# Mutational analysis of a minibinder against a Lentzea DUF5753 domain-containing protein

The target is a DUF5753 domain-containing protein from Lentzea.

Target sequence: MNGNAMALRLGWDPSKVSTIERGKFRPSEIDLVQYLTMCGKDIDFFNDFKRRYRNAFEEYIVQIPDNLRTVAMAESTAKSIMAYDGQTVPGLFQTPEYAQGVYRTAGLVTEERIPALVEFRTQRQAILRRAMRPTCLFYVHEHALRTKVGDEQVMAGQYARLLTKAFMIRIIPADTAVIASSCTLWEYEKQMSVAFVETDLANVFVQDPGAIVRTRLLFDRLANLALDAGQSRRVLAEYAGQPREDFDDAGTCMA

Starting binder sequence: GYLEDLKSYLQKVKNAPPDEYDQAFAELMFFLIDSAEDRVNRKRKAFREIFADDPESEELKEIDKVLDAQQAVVNKVTAKHVKFLIKRAKQ

Predicted starting complex, target first:
């Protein structure tokens, strides 16, 4: 039965059938039941197809920015977290002052909203101190270390924070080109992996198998481009050990 | 909870072979410092909620001073640990 004949029997526009068959339109569950019934499939086939269909069309989930609850849930249940950060320090390592600086530099939220957003970002960092924490590896491009989002003291505090967590960090040197968006890969014991991209316009969660394979390929390449653990620790120590000019004496306490 | 995690980190340091000791120690220090700072932050949030109807109260101001002193101790330990890590990284 061709698409035009199917549309006629279902009372649908022929373009609806073609669009559904190509995966360009997300039909309702009722539409799906009607379509499969006209194809002569039994209830067992329908239940299996419904499961596969839902996965295929929900492989890209897009949420508005500032809704971090899905991110927090995804990362708290992960067995492993890998991330690449090319522009700013990873959110899981940001000091409150640095995170405030990021929101202020971006300028996309009101000053009134910033304290709550910073608090939420800081609170999600608790997953890192659990003894049974996810296996974590963060690839941080040296450009992210050089992005100034606060004054000298804010940046120094952020570098010190990164150094105390250096065992989870690998540095990509400044002269090494990485043509990739910042992203995160969450691996789970018995669930599909999720890739995550945070943008100013949207938070994007991806489970498409081809996209996950490409994301793993990216991290395999980053592992080869990055400095090893000792070298990465030395780079972080250099940034954390940069002299700061205090016009007062050495009695000013560093954060 | 906290005690179970602390025991796990301490066990790692106690049992670490020489080539793994520095990482085990860094993980323990990260845990101690981050947990201490989290406790200060949670206390501050809790008292801010208790005094939500009177954020200018003198009682809240005095509580904030106590919490600032606790944060200062965390900052001092952090600074000493950072200096150690910088020195170690040059070796």
């Amino acid at each position: 039965m061709n698409g035009n004949a199917m549309a006629l029997r279902l009372g649908w526009d022929p373009s609806k059938v073609s669009t559904i068959e190509r995966g360009k339109f997300r039909p309702s569950e009722i539409d799906l039941v009607q379509y499969l019934t006209m194809c002569g499939k039994d209830i067992d086939f329908f239940n299996d197809f419904k499961r596969r269909y839902r996965n295929a069309f929900e492989e890209y989930i897009v949420q508005i920015p500032d809704n971090l609850r899905t991110v927090a849930m995804a990362e708290s249940t992960a067995k492993s977290i890998m991330a690449y950060d090319g522009q700013t320090v990873p959110g899981l390592f940001q000091t409150p002052e640095y995170a405030q600086g990021v929101y202020r530099t971006a300028g996309l939220v009101t000053e009134e909203r910033i304290p709550a957003l910073v608090e939420f970002r800081t609170q999600r960092q608790a997953i890192l101190r659990r003894a049974m924490r996810p296996t974590c590896l963060f690839y941080v491009h040296e450009h992210a270390l050089r992005t100034k989002v606060g004054d000298e003291q804010v940046m120094a505090g952020q570098y010190a924070r990164l150094l105390t967590k250096a065992f989870m960090i690998r540095i990509i040197p400044a002269d090494t080109a990485v043509i990739a968006s910042s992203c995160t890969l969450w691996e789970y014991e018995k669930q599909m992996s999720v890739a995550f991209v945070e943008t100013d316009l949207a938070n994007v969660f991806v489970q498409d198998p081809g996209a996950i394979v490409r994301t793993r390929l990216l991290f395999d390449r980053l592992a080869n481009l990055a400095l090893d653990a000792g070298q990465s620790r030395r780079v972080l120590a250099e940034y954390a050990g940069q002299p700061r000019e205090d016009f007062d004496d050495a009695g000013t306490c560093m954060a | 909870g906290y005690l179970e995690d602390l025991k796990s980190y301490l066990q790692k340091v106690k049992n670490a072979p020489p080539d793994e000791y520095d990482q085990a120690f860094a993980e323990l220090m990260f845990f101690l410092i981050d947990s201490a700072e989290d406790r200060v932050n949670r206390k501050r949030k809790a008292f801010r909620e208790i005094f939500a109807d009177d954020p200018e109260s003198e009682e809240l101001k005095e509580i904030d001073k106590v919490l600032d002193a606790q944060q200062a101790v965390v900052n001092k330990v952090t600074a000493k640990h950072v200096k150690f890590l910088i020195k170690r990284a040059k070796q």

All structures and binding outcomes described here come from computation, with no experimental measurement behind them.

## 1. Y9F, F25A, D38E and I86K

Together, these binder mutations are predicted to be severely damaging, and the starting design remains the baseline. The variant has no reliable modelled pose, so only the original contacts offer clues. Y9F removes the hydroxyl from a helix 1 residue that hydrogen-bonds to target R133 and the backbone of R129 and R130. D38E lengthens a salt-bridge partner of target R129, and I86K puts a charge where isoleucine meets target L163, A237 and A240. F25 has no stable target contact. No single mutation can be blamed.

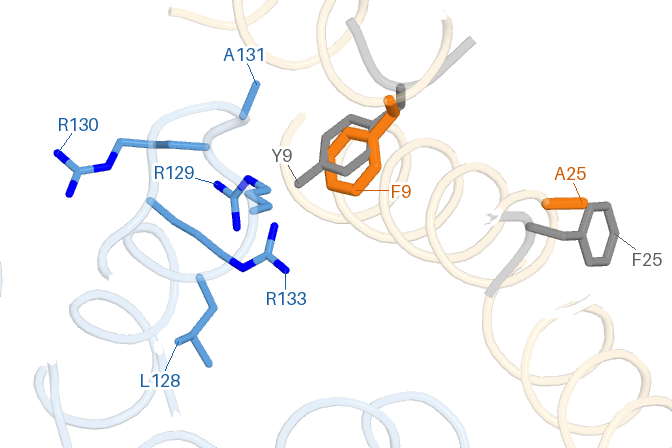
Y9F and F25A beside target R129, R130, A131 and R133, with the variant laid onto the earlier pose (old side chains gray, new ones orange, target residues blue). These views use one predicted model apiece and draw its polar contacts as dashes; the discussion ignores those that don't recur across predictions.

## 2. A26E

A26E outperforms the baseline in silico and is carried forward. In helix 2, alanine only grazes target T164 and F167, whereas glutamate forms a salt bridge with target R233. The longer, acidic side chain plausibly makes better use of this site, although binder H81 and L85 lose their packing against target T164.

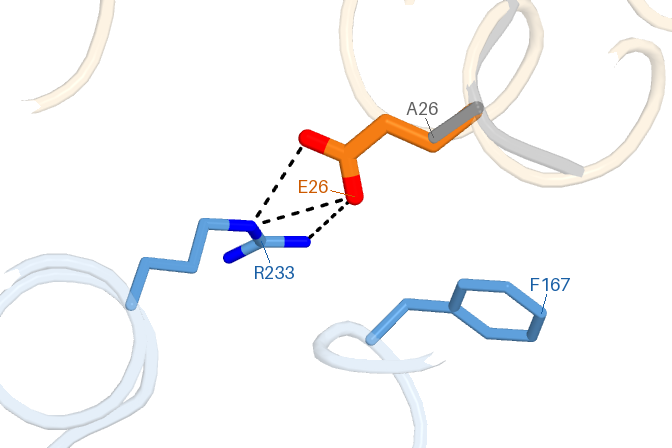
A26E with target F167 and R233.

## 3. Y9W, E26D, S35L and E37D

This combination underperforms in silico and is dropped. W9 still lies against the target's R130–A131 loop but lacks tyrosine's hydrogen bond to R133. Both aspartates are shorter than the glutamates they replace, and the salt bridges from positions 26 and 37 to target R233 and R161 disappear. Position 35 stays marginal. Any of the lost polar contacts could contribute.

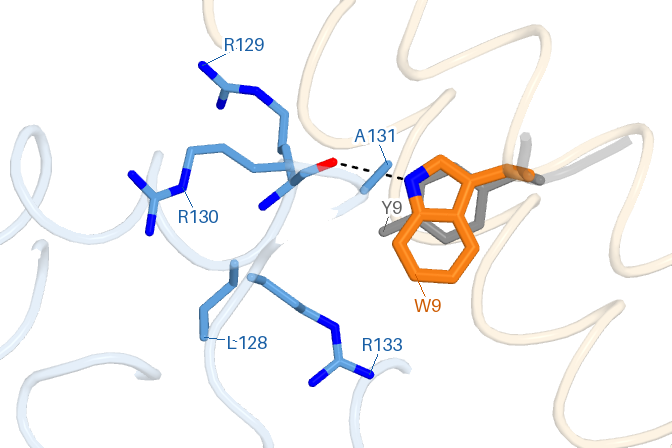
Y9W with target R129, R130, A131 and R133.

## 4. E26H

E26H is predicted to be damaging, so glutamate stays. Histidine hydrogen-bonds to the backbone of target L163 and T164 and rests against T164 and F167, but gives up the salt bridge to R233. The new contacts apparently do not compensate, perhaps because a polar ring fits this site less well.

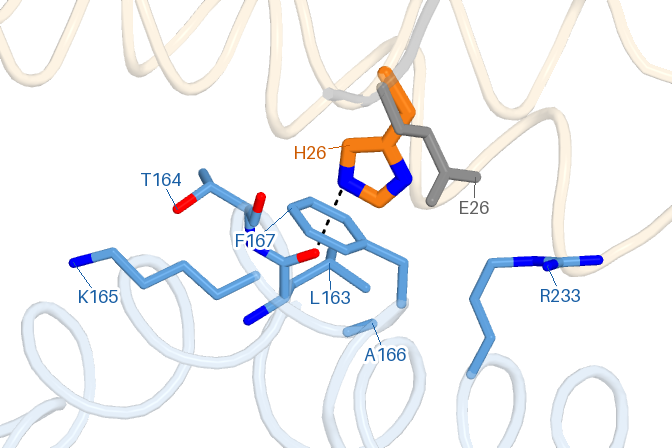
E26H with target L163, T164, F167 and R233.

## 5. N41Y

N41Y is predicted to be advantageous and joins the baseline. The helix 2 asparagine makes no lasting target contact, while tyrosine reaches target P96. Aromatic rings pack well against proline, which may explain the gain. It comes despite binder E37 losing its salt bridge to target R161 and binder E49 approaching the similarly charged target E119.

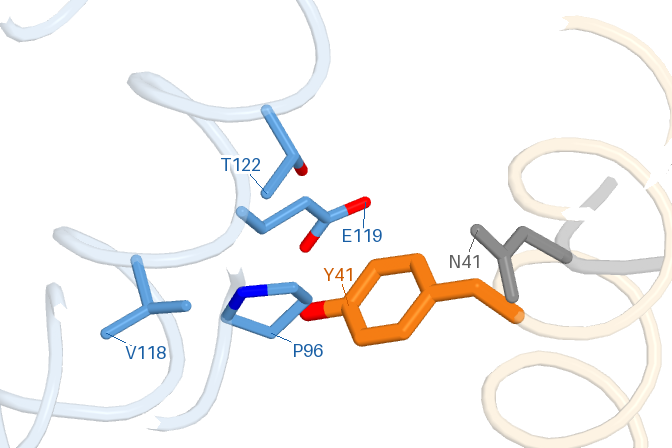
N41Y with target P96, V118, E119 and T122.

## 6. Y9H

With Y9H, the design underperforms heavily in silico, and tyrosine is retained. Y9 lies against target A131 and hydrogen-bonds to R133 and the backbone of R129 and R130. The smaller histidine only brushes this loop, suggesting that tyrosine's reach and hydrogen bonding anchor helix 1.

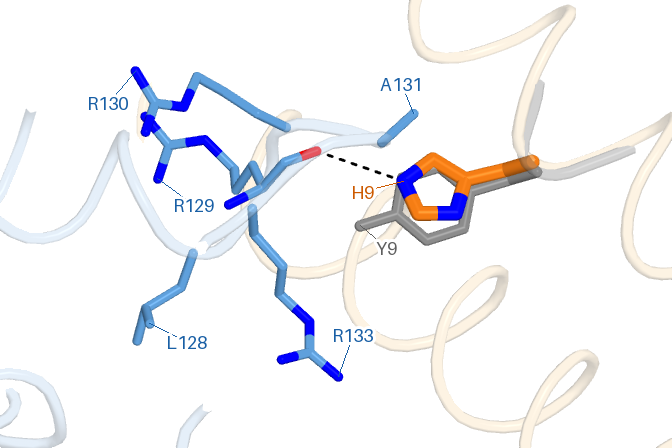
Y9H with target R129, R130, A131 and R133.

## 7. L85F

L85F is predicted to be strongly damaging and is discarded. In helix 3, leucine sits against target L163, whereas phenylalanine contacts R233 instead. Binder I86 loses target A240, and binder K45 loses its salt bridge to target E119. Gains at binder E37 and Y41 do not offset this, so the ring may be too bulky for the leucine site.

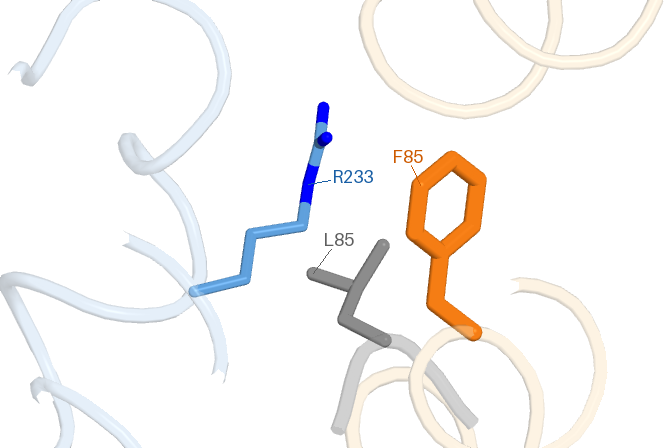
L85F with target R233, the old binder laid onto the new pose.

## 8. Y9R, F30L, D34E and L85W

The variant underperforms by a wide margin in silico and is not kept. No dependable pose emerges. Every mutation alters an interface residue: Y9 at the target loop, F30 against target L128, R129, K165 and F167, D34 paired with target R129 and K165, and L85 against target L163. Rounds 6 and 7 make positions 9 and 85 suspects, but the effects cannot be separated.

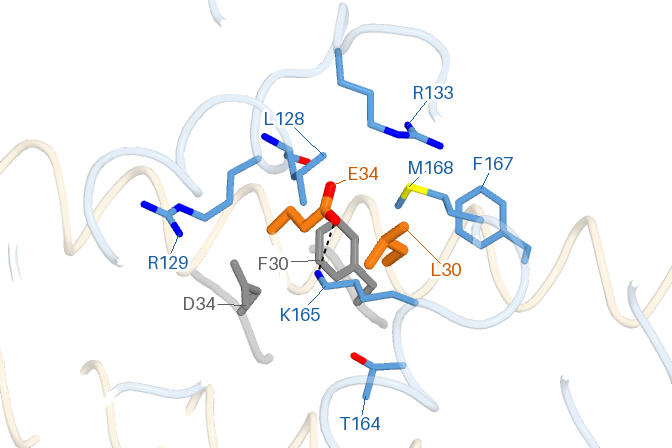
F30L and D34E with target L128, R129, K165 and F167.

## 9. F30L

On its own, F30L is predicted to be damaging, leaving the baseline unchanged. Leucine keeps contact with target K165 and F167 but no longer reaches L128 or R129, and binder D34 loses its salt bridge to target R129. The broad phenyl ring seems necessary to span this patch.

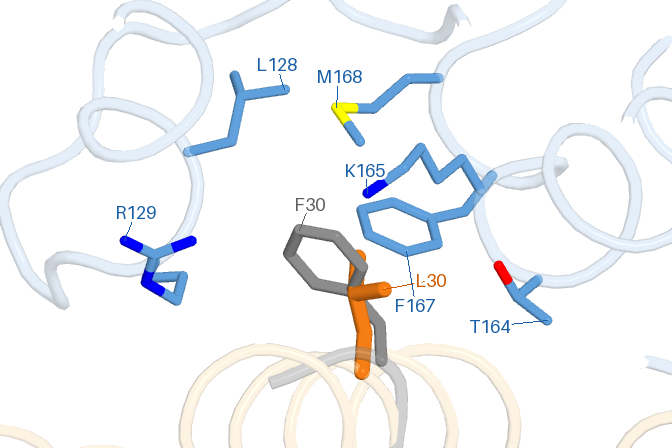
F30L with target L128, R129, K165 and F167.

## 10. I86P

I86P underperforms sharply in silico and is set aside. Isoleucine covers target A237 and A240, while proline has no persistent contact. The pose moves, and although new contacts form elsewhere, binder V82 leaves target A160. Proline lacks the backbone NH needed for helical hydrogen bonding, so distortion of helix 3 may compound the lost packing.

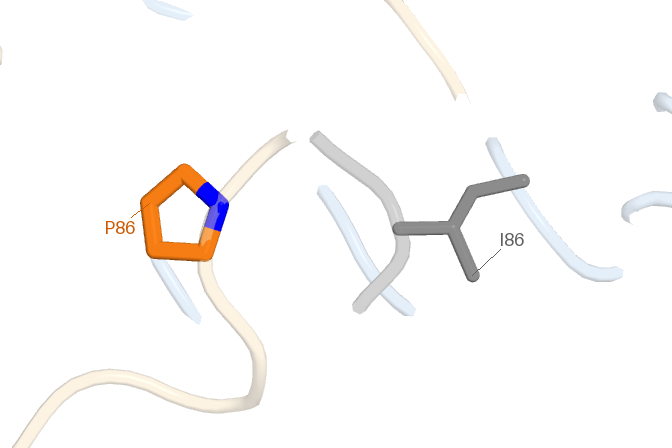
I86P, with the old binder laid onto the new pose and no target residue near enough to draw.

## 11. S8A, Y9H, S35A and L85M

These mutations are jointly predicted to be very damaging, and none is retained. Positions 8 and 35 remain peripheral, and M85 preserves leucine's contact with target L163. H9 keeps only a hydrogen bond to the backbone of target R129, and binder D5 stops packing against target A131. Given round 6, Y9H could be enough to explain the result.

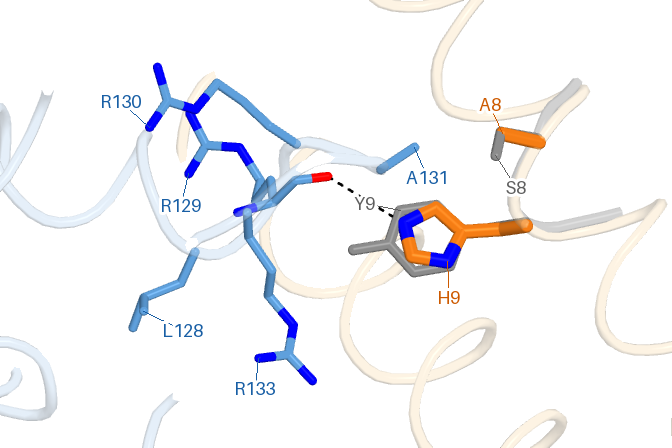
Y9H and S8A with target R129, R130, A131 and R133.

## 12. K12R, K45V, E49K and E62A

This set outperforms the baseline in silico, and all its mutations are carried forward. Unlike the unengaged K12, R12 lies against target A131 and hydrogen-bonds to its backbone, despite the nearby positive charge of target R133. E49K turns a likely repulsion from target E119 into a salt bridge, replacing the one K45V removes. Binder Y41 gains packing against target E119 and T122 and a hydrogen bond to the E119 backbone. Position 62 stays outside the interface. The gain cannot be assigned to any one mutation.

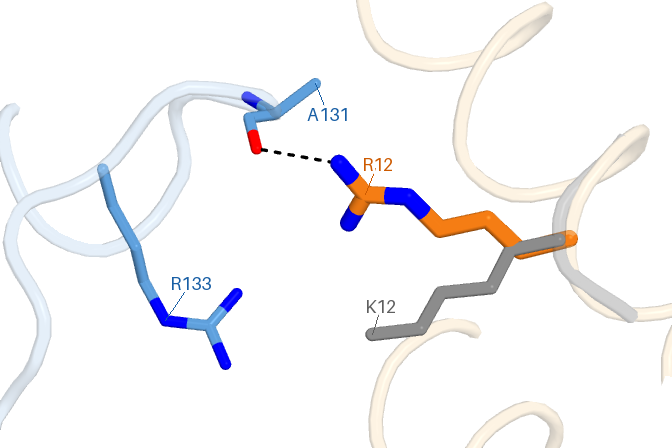
K12R with target A131 and R133.

## 13. R12K, Y41N, A79S and H81W

In silico, this variant underperforms, so the baseline stands. K12 loses arginine's hold on target A131 yet remains near the like-charged R133. N41 gives up tyrosine's contacts with target P96 and E119 and only skims T122. S79 and W81 make glancing contact at most. Round 5 suggests that losing Y41 accounts for at least part of the decline.

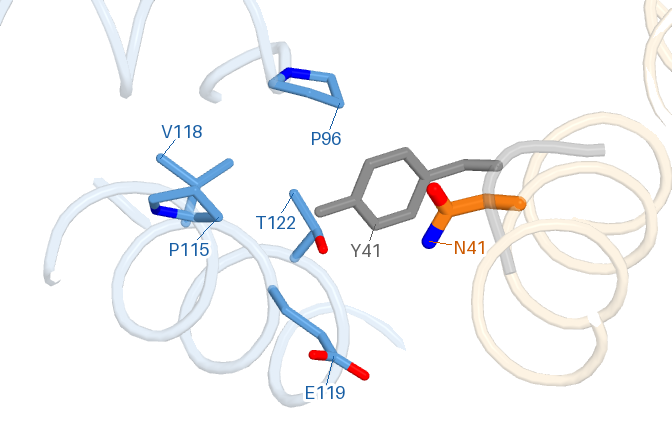
Y41N with target P96, E119 and T122.

## 14. E26I

E26I is predicted to be tolerated, performing about as well as the baseline, which keeps glutamate. Isoleucine loses the salt bridge to target R233 but, like E26 in this baseline, packs against target F167. Binder L85 also regains target T164. The salt bridge therefore appears dispensable when suitable nonpolar packing takes its place.

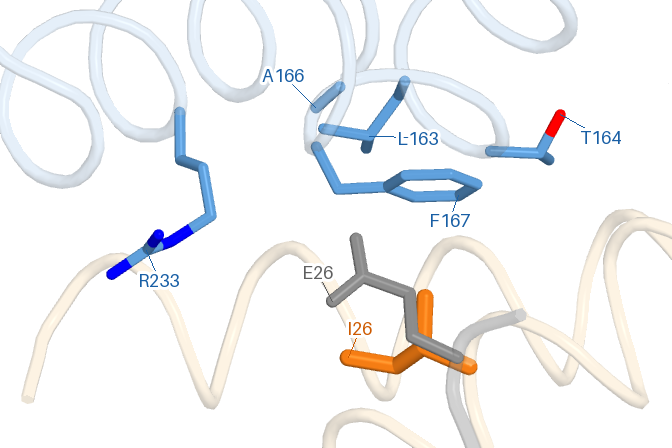
E26I with target T164, F167 and R233.

## 15. Y9W, Q23R, I33V and V45I

The combination is predicted to be damaging and is not adopted. W9 packs along the target loop but loses tyrosine's hydrogen bonds to R133 and the R130 backbone. R23 contacts target F167, but forfeits glutamine's hydrogen bond to R233 and brings positive charge near R133. V33 loses a marginal contact, while I45 gains packing on target E119. Lost hydrogen bonds and charge repulsion are plausible causes, though neither is isolated.

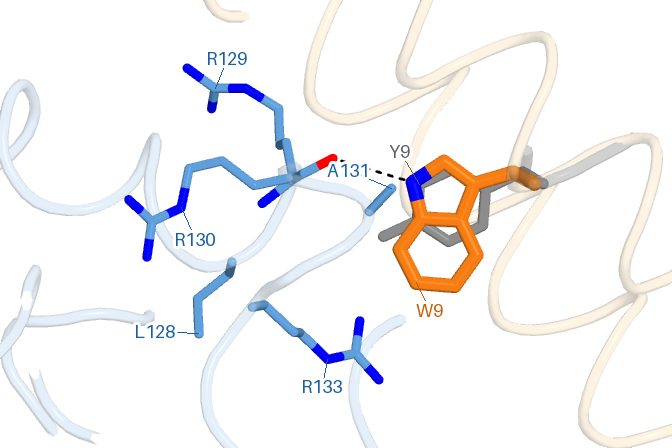
Y9W with target R129, R130, A131 and R133.

## 16. K90R

K90R is predicted to be tolerated, with no clear change, and is not carried forward. Neither side chain engages the target from the end of helix 3, and the charge is conserved. Binder E26 loses its packing against target F167 without evident cost.

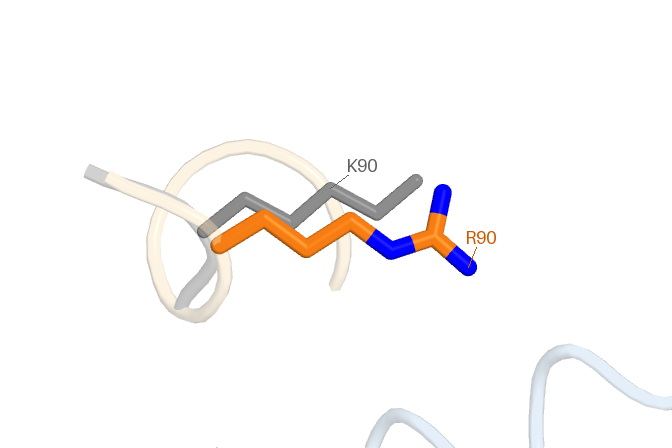
K90R, with no target residue within drawing distance.

## 17. R42T

R42T performs on a par with the baseline in silico, and arginine stays. R42 hydrogen-bonds to target T122 and lies against Q123, whereas the shorter threonine holds neither contact. These interactions apparently contribute little.

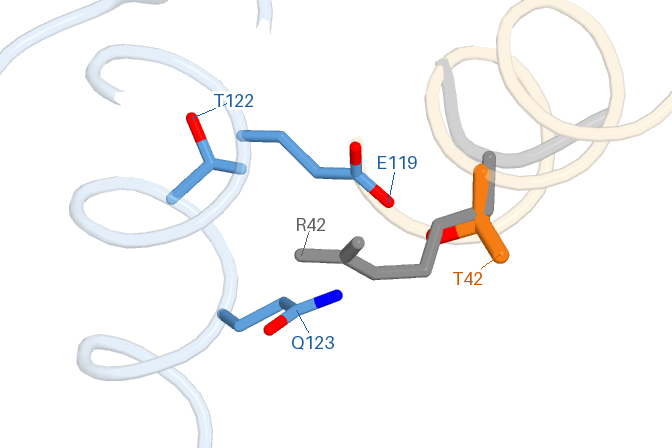
R42T with target E119, T122 and Q123.

## Final design and target preferences

The best design is the round 12 baseline, carrying K12R, A26E, N41Y, K45V, E49K and E62A. It far outperforms the starting design in silico, and its interface is predicted with confidence.

Final binder sequence: GYLEDLKSYLQRVKNAPPDEYDQAFEELMFFLIDSAEDRVYRKRVAFRKIFADDPESEELKAIDKVLDAQQAVVNKVTAKHVKFLIKRAKQ

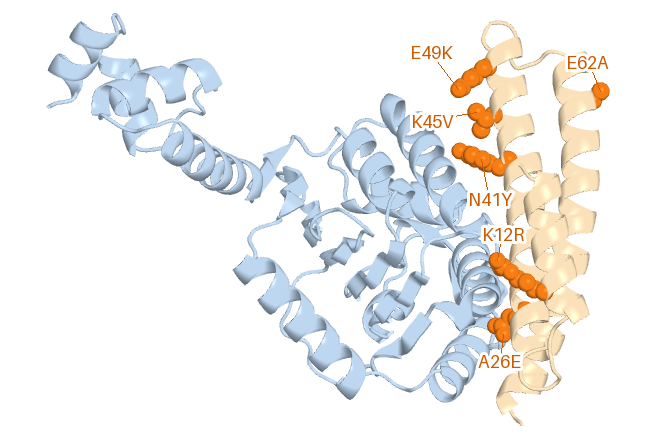
The final complex, with the target pale blue, the binder pale orange and side chains that differ from the start as orange spheres.

The predictions favor tyrosine at binder position 9 to hydrogen-bond with the target's R129–R133 segment, phenylalanine at 30 to span target L128, R129, K165 and F167, and tyrosine at 41 against target P96. In helix 3, they favor aliphatic side chains, with L85 on target L163 and I86 on target A237 and A240. Position 26 accepts either glutamate, paired with target R233, or isoleucine against target F167.

The modelled interface also matches charges: binder E27, D34 and D38 meet target R133, R129, R161 and K165, while binder K49 meets target E119. None of these pairings is tested alone, and R12 and K49 are supported only as part of a group. Positions 42 and 90 appear permissive.

The predictions argue against histidine at 9 or 26, a smaller side chain at 30 or 41, an aromatic ring at 85 and proline at 86.